Student: What is the starting design, and how does it sit?

Tutor: It is a nanobody against bacterial ribosomal RNA small subunit methyltransferase E. Every structure and binding effect here is computed, not measured.

Student: The target sequence is: MHRFFIAPDVLRHDHIALTDEILRHMAVLRLARGAEILLLDGLGNLCHCRIDHLDRKSGSAMVLSRCTQQETAFPVELMQALPKADKMELVLQKGTELGITGFTPLQTSRSVPRLKPERETQRHQRWLRIIREAARQCRRPLLPSLAAIRPLDEALGQCRSELRLMLWEEGSQPLDAVLPERIPAGAAVLIGPEGGFSREEAETARQHGFVPVLFGPRILRSETAGFAAATILQYRYGDLAGRV

The starting nanobody is: QVQLVESGGGVVQPGRSLRLSCAASGSYYSPYIVGWYRQAPGKQRELVASIYTLEDATNYADSVKGRFTISRDNSKNTMYLQMNSLKPEDTAVYYCYAKVRDILGRGRYRLTDYWGQGTQVTVSS

This is the structural model for those sequences.
């Protein structure tokens, strides 16, 4: 059954007007009147619907049933220093598939500079579309959040996660020594840019309770490290362990 | 916890403008929905405007469309309501609203609604 995201206020109605984006997708998928679809608000609410009207520029669906799905992923915030080129898009796509629950892009001393406000807004909207597309494809009903770009110090001071990990070599501990046996409330993973954190930045993060760790013996690229950490955490504490 | 603090309310003449602000503090997590509600004396609280942040989609009550504009500055955790061409029927207490992910503990979380304390807007001659 095909899945589409739609705004929460639209999903409340028993007859739902389909958006232009959904109509274009339905045309590519060759869906017609009478087809059954799932409409999702990205907040865990799902509507099983039947298309009851469809023409070139408009369409509607009747709600057959409603349900709520809880997020099964363990809470993981990825605090990602802005990487070069379009690598943030890979972070968002793969992080979404692997269960990241929130993304916080960071400005650090060694990250790429921020864009002018207009271009930053456009980039943020593109990043949101990447997250939605990844979530649709992997059938994730609750969308991960995407914060505005924050200076590192601000993001560190606002962090509320119980388990705080920083990918940093100096003073690192084995991951098995850091990960608690009991499921923590949630985790934050701090990933530097291609050039890493400065020593001052790493010390500031440590002062905010971030424990330096490495993910195995090989050097991971900045864009790989975040969703690798998510995979480990979702296996240990979350939904990648499966239900056996 | 998230705290929401409104400002910018006051008394104005019909046809004038006001700009409300709402500053969020105490939360690292980006909200899923932000918005403004209002409550006139003897009436139920009603939606004025909202932003669904996961699509950057705005929604307005019919009574304010074309006159009010919701916006936000994510770098300051602040949202705004620009209220133009104010009418006496816009008189109300205006409340800032956010729906945010709260971590409950032990690998679970929920979406929680947060409200500001309200700011009075009075439109009278």
């Amino acid at each position: 059954m095909h899945r589409f995201f739609i705004a929460p206020d639209v999903l409340r109605h028993d007859h739902i007007a389909l958006t232009d984006e959904i109509l274009r997708h339905m045309a590519v998928l060759r869906l017609a009147r009478g087809a059954e679809i799932l409409l999702l608000d990205g907040l865990g609410n799902l509507c099983h619907c039947r298309i009851d009207h469809l023409d070139r520029k408009s369409g509607s669906a009747m709600v057959l049933s409603r349900c709520t799905q809880q997020e099964t992923a363990f809470p993981v915030e990825l605090m990602q220093a802005l990487p070069k080129a379009d690598k943030m898009e890979l972070v968002l796509q793969k992080g979404t598939e692997l269960g990241i629950t929130g993304f916080t892009p960071l400005q650090t001393s060694r990250s790429v500079p921020r864009l002018k406000p207009e271009r930053e807004t456009q980039r943020h909207q593109r990043w949101l579309r990447i997250i939605r597309e990844a979530a649709r494809q992997c059938r994730r009903p609750l969308l991960p959040s995407l914060a505005a770009i924050r200076p590192l110090d601000e993001a560190l001071g606002q962090c509320r996660s119980e388990l705080r990990l920083m990918l940093w070599e100096e003073g690192s501990q084995p991951l098995d020594a850091v990960l608690p046996e009991r499921i923590p409330a949630g985790a934050a993973v701090l990933i530097g840019p291609e050039g890493g954190f400065s020593r001052e930045e790493a010390e500031t993060a440590r002062q905010h309770g971030f424990v330096p760790v490495l993910f195995g013996p090989r050097i991971l690229r900045s864009e790989t490290a975040g969703f690798a950490a998510a995979t480990i955490l979702q296996y240990r504490y979350g939904d990648l362990a499966g239900r056996v | 916890q998230v705290q929401l603090v409104e400002s910018g309310g006051g008394v104005v003449q019909p046809g004038r403008s006001l700009r409300l602000s709402c500053a969020a503090s105490g939360s690292y997590y980006s909200p899923y929905i932000v918005g403004w509600y209002r409550q006139a004396p003897g009436k139920q609280r009603e939606l004025v405007a909202s932003i669904y942040t996961l699509e950057d989609a705005t929604n307005y009550a019919d009574s304010v469309k074309g006159r009010f504009t919701i916006s936000r500055d994510n770098s300051k955790n602040t949202m705004y309501l620009q209220m133009n061409s104010l009418k006496p029927e816009d008189t109300a207490v205006y409340y800032c609203y956010a729906k945010v992910r709260d971590i409950l503990g032990r690998g679970r979380y929920r979406l929680t609604d947060y409200w500001g304390q309200g700011t009075q807007v009075t439109v009278s001659s």

Tutor: Numbering is sequential along each chain, not by an antibody scheme. The binder's CDR1 rests on target L43 and L143, CDR2 meets P8, D9 and R132, and CDR3 reaches P75, T101 and L142. We compare each step with the template, the best design so far.

Student: Should I worry that G26D+Y29N might wreck binding?

Tutor: No, predicted binding improves, and this becomes the template. In CDR1, D26 only grazes target Q158 and N29 grazes R150, where the old residues also did little. Binder Y28 gains a hydrogen bond to target E77 while framework N74 loses one to R150. Neither substitution can be credited alone.

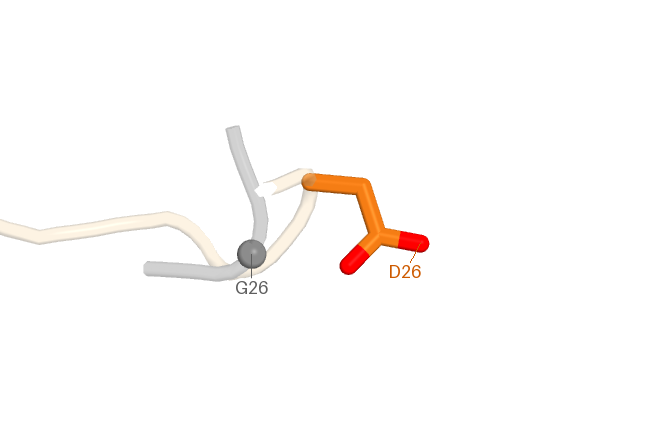
G26D, with no target residue near enough to draw; close-ups show old side chains in gray, new ones in orange and target residues in blue. Here and below, any dashes link polar atoms that lie close in one sampled model; the text counts only contacts that most of the models share.

Student: Does N59S+I103F disrupt association?

Tutor: Yes, severely: the prediction no longer places the binder reliably. N59 in CDR2 lay against target D9, and I103 in CDR3 against P75 and A185. Serine may be too short, or phenylalanine too bulky.

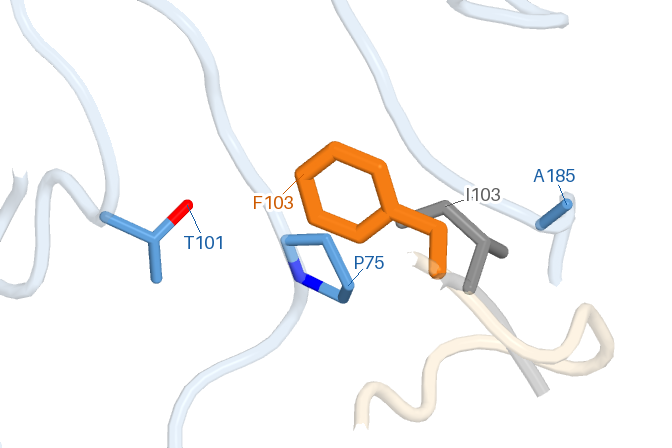
I103F with target P75, T101 and A185.

Student: Is T53I likely to make the binder stickier?

Tutor: No, it is predicted to be far less sticky. Either residue at this CDR2 position just brushes target L128, but the binder loses contact with D9 and hydrogen bonds to P184 and E71. Perhaps the larger side chain disturbs the loop.

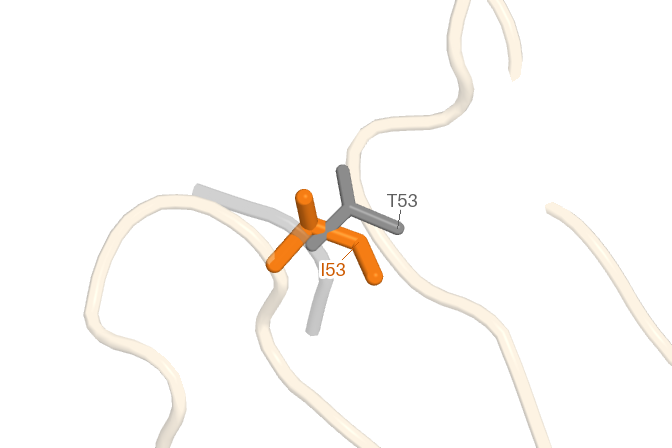
T53I, with no target residue near enough to draw.

Student: Verdict on R106P?

Tutor: Highly detrimental in the model. R106 in CDR3 only skims target I183 to A185, and proline makes no lasting contact. Distant contacts with E77, R132 and D9 also go, suggesting that proline's rigid backbone changes how the binder sits.

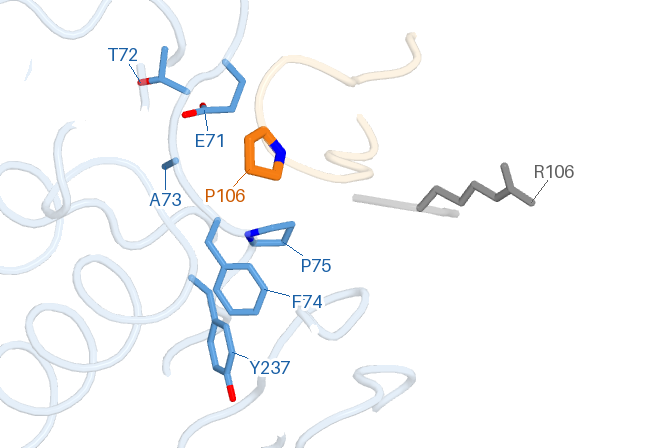
R106P with target E71 to P75 and Y237.

Student: Is binding impaired by Y28W?

Tutor: No, predicted binding is about the same, so the template stays. Tryptophan gives up the CDR1 tyrosine's hydrogen bond to target E77 and its packing there and on Q158 and C159. Binder E55 also loses its salt bridge to R132. These contacts seem dispensable.

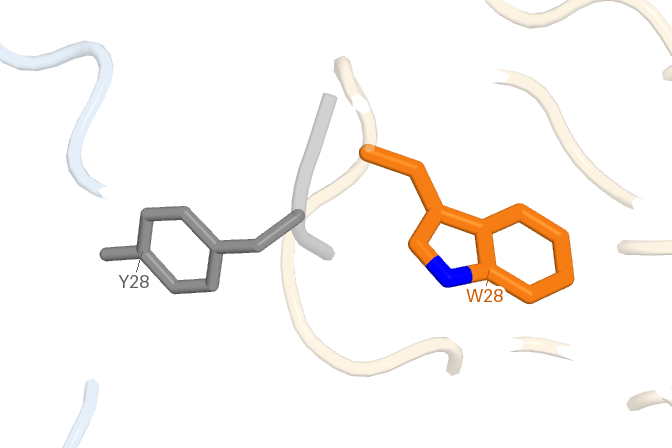
Y28W, with no target residue near enough to draw.

Student: Could E55F spoil binding?

Tutor: No, it is predicted to enhance it, and we keep it. Glutamate in CDR2 paired with target R132. Phenylalanine still lies against R132 and adds F5, I6, A7, P8 and D41. Covering this largely nonpolar patch probably outweighs the salt bridge and the hydrogen bonds that binder Y28 and Y52 lose.

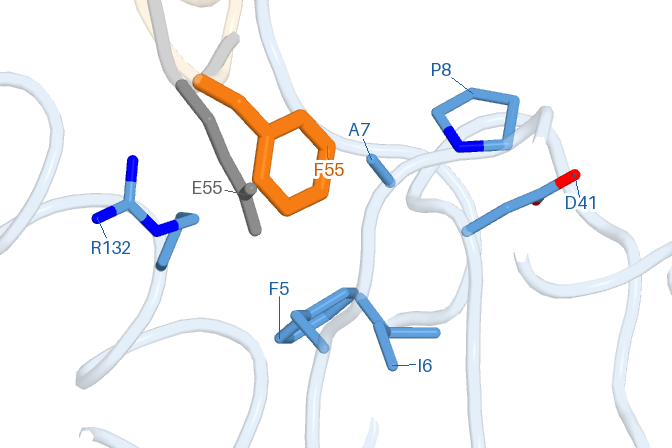
E55F with target F5 to P8, D41 and R132.

Student: Does T53W+L111I weaken association?

Tutor: Yes, computed association weakens. W53 merely grazes target L128 and L146. In CDR3, I111 keeps leucine's contact with L142 but loses L43, and Y109 loses its hydrogen bond to E71. Bulk at 53 or altered branching at 111 could be responsible.

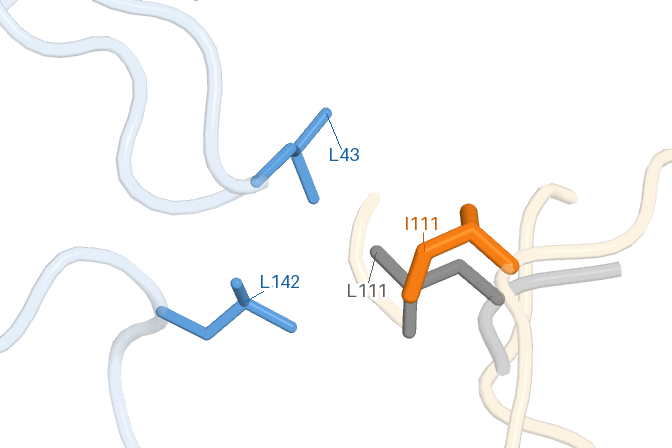
L111I with target L43 and L142.

Student: Would D26G+L54N make it stickier?

Tutor: Yes, the model says so, and both carry forward. Restoring glycine removes just a faint touch on target Q158. N54 in CDR2 retains leucine's packing on L143 and backbone hydrogen bond to R132, and adds a hydrogen bond to the P144 backbone. That polar link is a plausible cause, though it is not isolated.

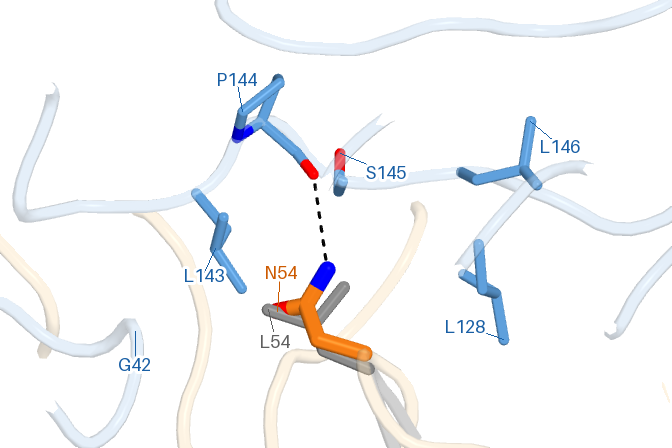
L54N with target G42, L128 and L143 to L146.

Student: What is the verdict on S30P?

Tutor: Neutral by prediction, so it is not adopted here. Serine in CDR1 skimmed target S145 to A147. Proline settles against A147, and binder N74 regains its hydrogen bond to R150, without a clear benefit.

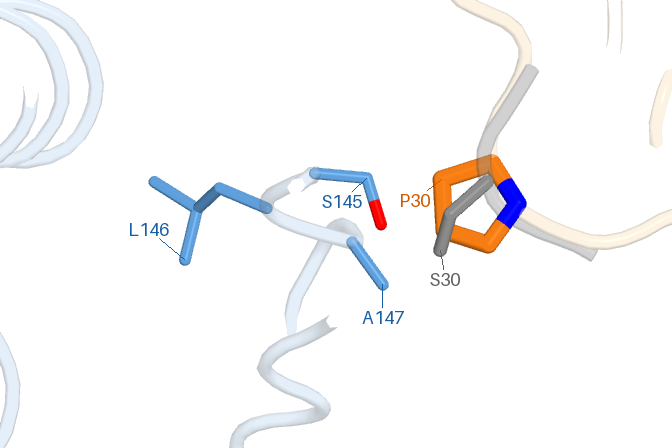
S30P with target S145, L146 and A147.

Student: Does N29F+S30P+R106G impair binding?

Tutor: Not at all; predicted binding improves, making a new template. F29 turns marginal contacts into packing on target E77, T101 and G102, and P30 rests on S145 and A147. G106, like arginine, only brushes the loop around P184. Binder R101 trades a hydrogen bond to T101 for a salt bridge with E71. Since S30P alone was neutral, the gain probably needs at least one of the others.

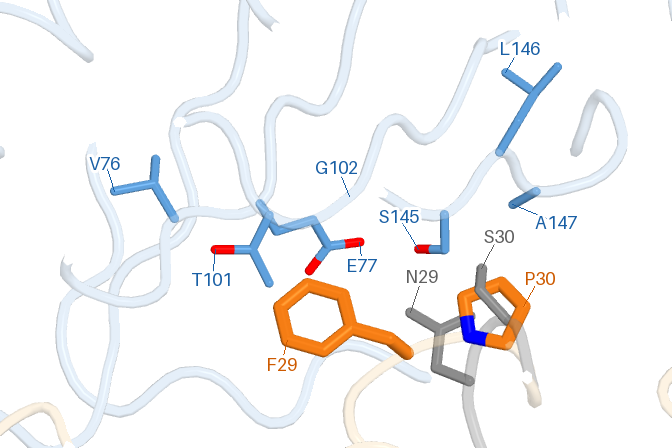
N29F+S30P with target V76, E77, T101, G102 and S145 to A147.

Student: I'm worried about F55Y+R108F. Should I be?

Tutor: Yes, predicted binding is far worse. The binder shifts, with Y55 leaving phenylalanine's patch for target T72 and the region around D239. F108 in CDR3 lands on L128 and L143, whereas arginine grazed P75. The added hydroxyl may not fit the patch, or the new ring may favor another pose.

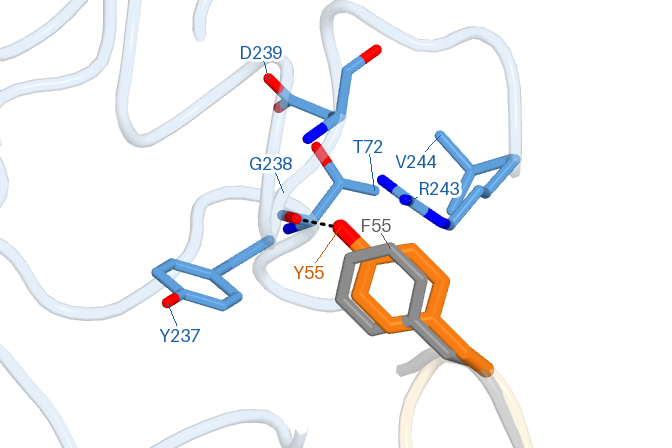
F55Y with target T72, Y237 to D239, R243 and V244.

Student: Does T53S disrupt association?

Tutor: No, computed association is essentially unaffected, and the template stands. Serine brushes target L128 as threonine did, though binder P30 slips off S145. Given the isoleucine and tryptophan results, this position seems to suit small polar residues.

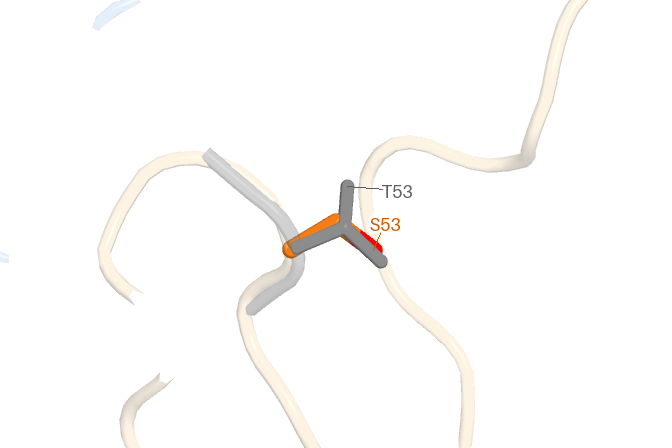
T53S, with no target residue near enough to draw.

Student: Is G26Y+I33M+N54M likely to be stickier?

Tutor: No, the prediction hardly changes, so none is kept. In CDR1, Y26 finds no stable partner and M33 grazes target P8 instead of L43. M54 exchanges the P144 hydrogen bond for packing on L128 and S145, while binder F55 loses A7 and P8. Gains and losses may cancel.

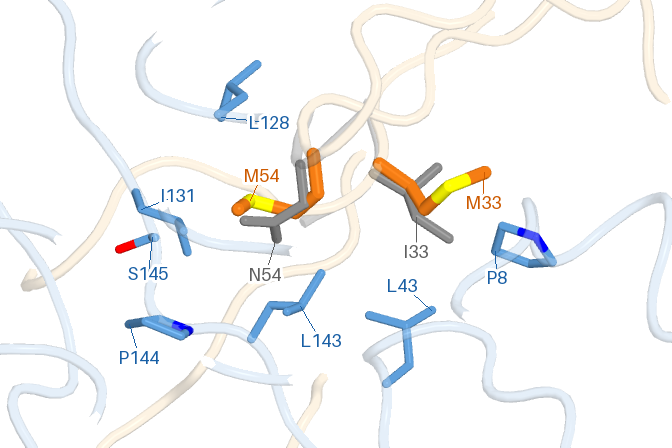
N54M+I33M with target P8, L43, L128, I131 and L143 to S145.

Student: Your verdict on F29K+G107M?

Tutor: Predicted to be very detrimental. K29 forms a salt bridge with target E77 but gives up the ring's packing. G107 in CDR3 lay lightly between the target loops around F74 and P184, whereas methionine meets G238. That gap may lack room for a side chain, though either substitution could be at fault.

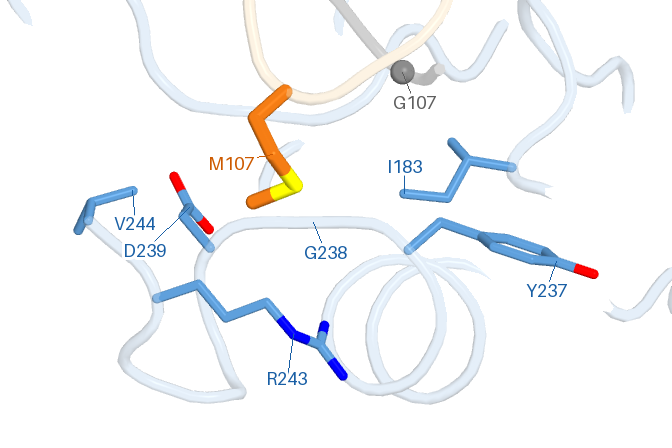
G107M with target I183, Y237 to D239, R243 and V244.

Student: Is binding impaired by F55E+G106R?

Tutor: Yes, greatly, according to the model. Glutamate keeps only target R132 from phenylalanine's broad patch, and the binder loses hydrogen bonds to P144 and R150. R106 skims the same residues as glycine. Together with E55F alone, this points to the lost ring as the likely main cause.

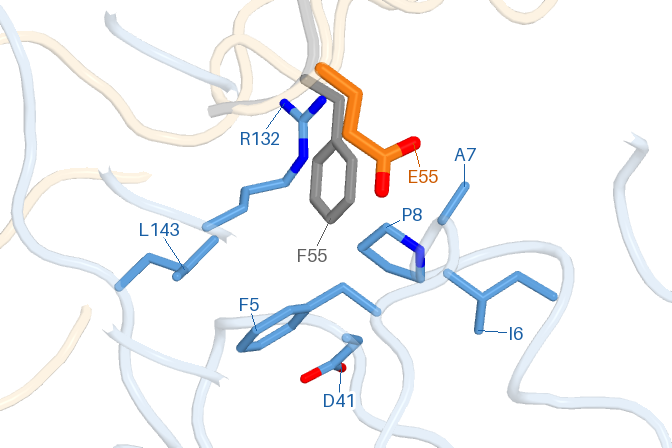
F55E with target F5 to P8, D41, R132 and L143.

Student: Which design is best overall?

Tutor: The one carrying Y29F+S30P+L54N+E55F+R106G relative to the start. It is predicted to bind far better, with a confidently modelled interface.

Its sequence is: QVQLVESGGGVVQPGRSLRLSCAASGSYFPPYIVGWYRQAPGKQRELVASIYTNFDATNYADSVKGRFTISRDNSKNTMYLQMNSLKPEDTAVYYCYAKVRDILGGGRYRLTDYWGQGTQVTVSS

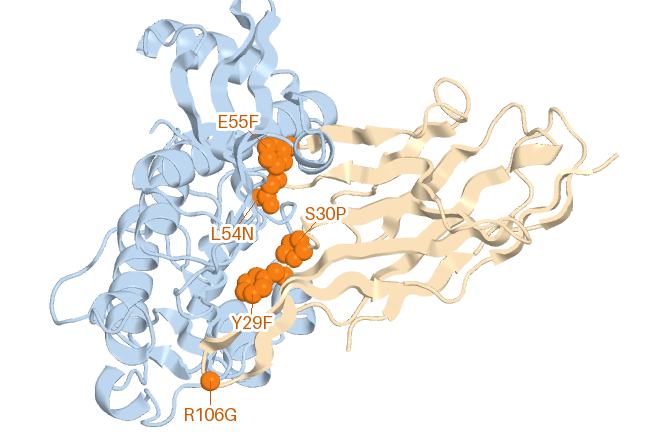
The final complex, with the target pale blue, the binder pale orange and side chains that differ from the start as orange spheres.

Student: So what does this target want from a binder?

Tutor: The predictions favor phenylalanine at binder 55, covering target F5 to P8 and R132; it has the clearest individual support. The best combination also has a ring at 29 against E77, T101 and G102, and a residue at 54 that packs on L143, with asparagine bonding to the backbone nearby. Binder Y32, I103, Y109 and L111 supply packing around target L43, P75 and L142, while N59 meets D9 and R101 pairs with E71.

They argue against bulk at binder 53 and proline at 106. Less certainly, since these came in pairs, they disfavor larger residues at 103 and 107, tyrosine at 55, and exchanging either phenylalanine's packing for a charged residue.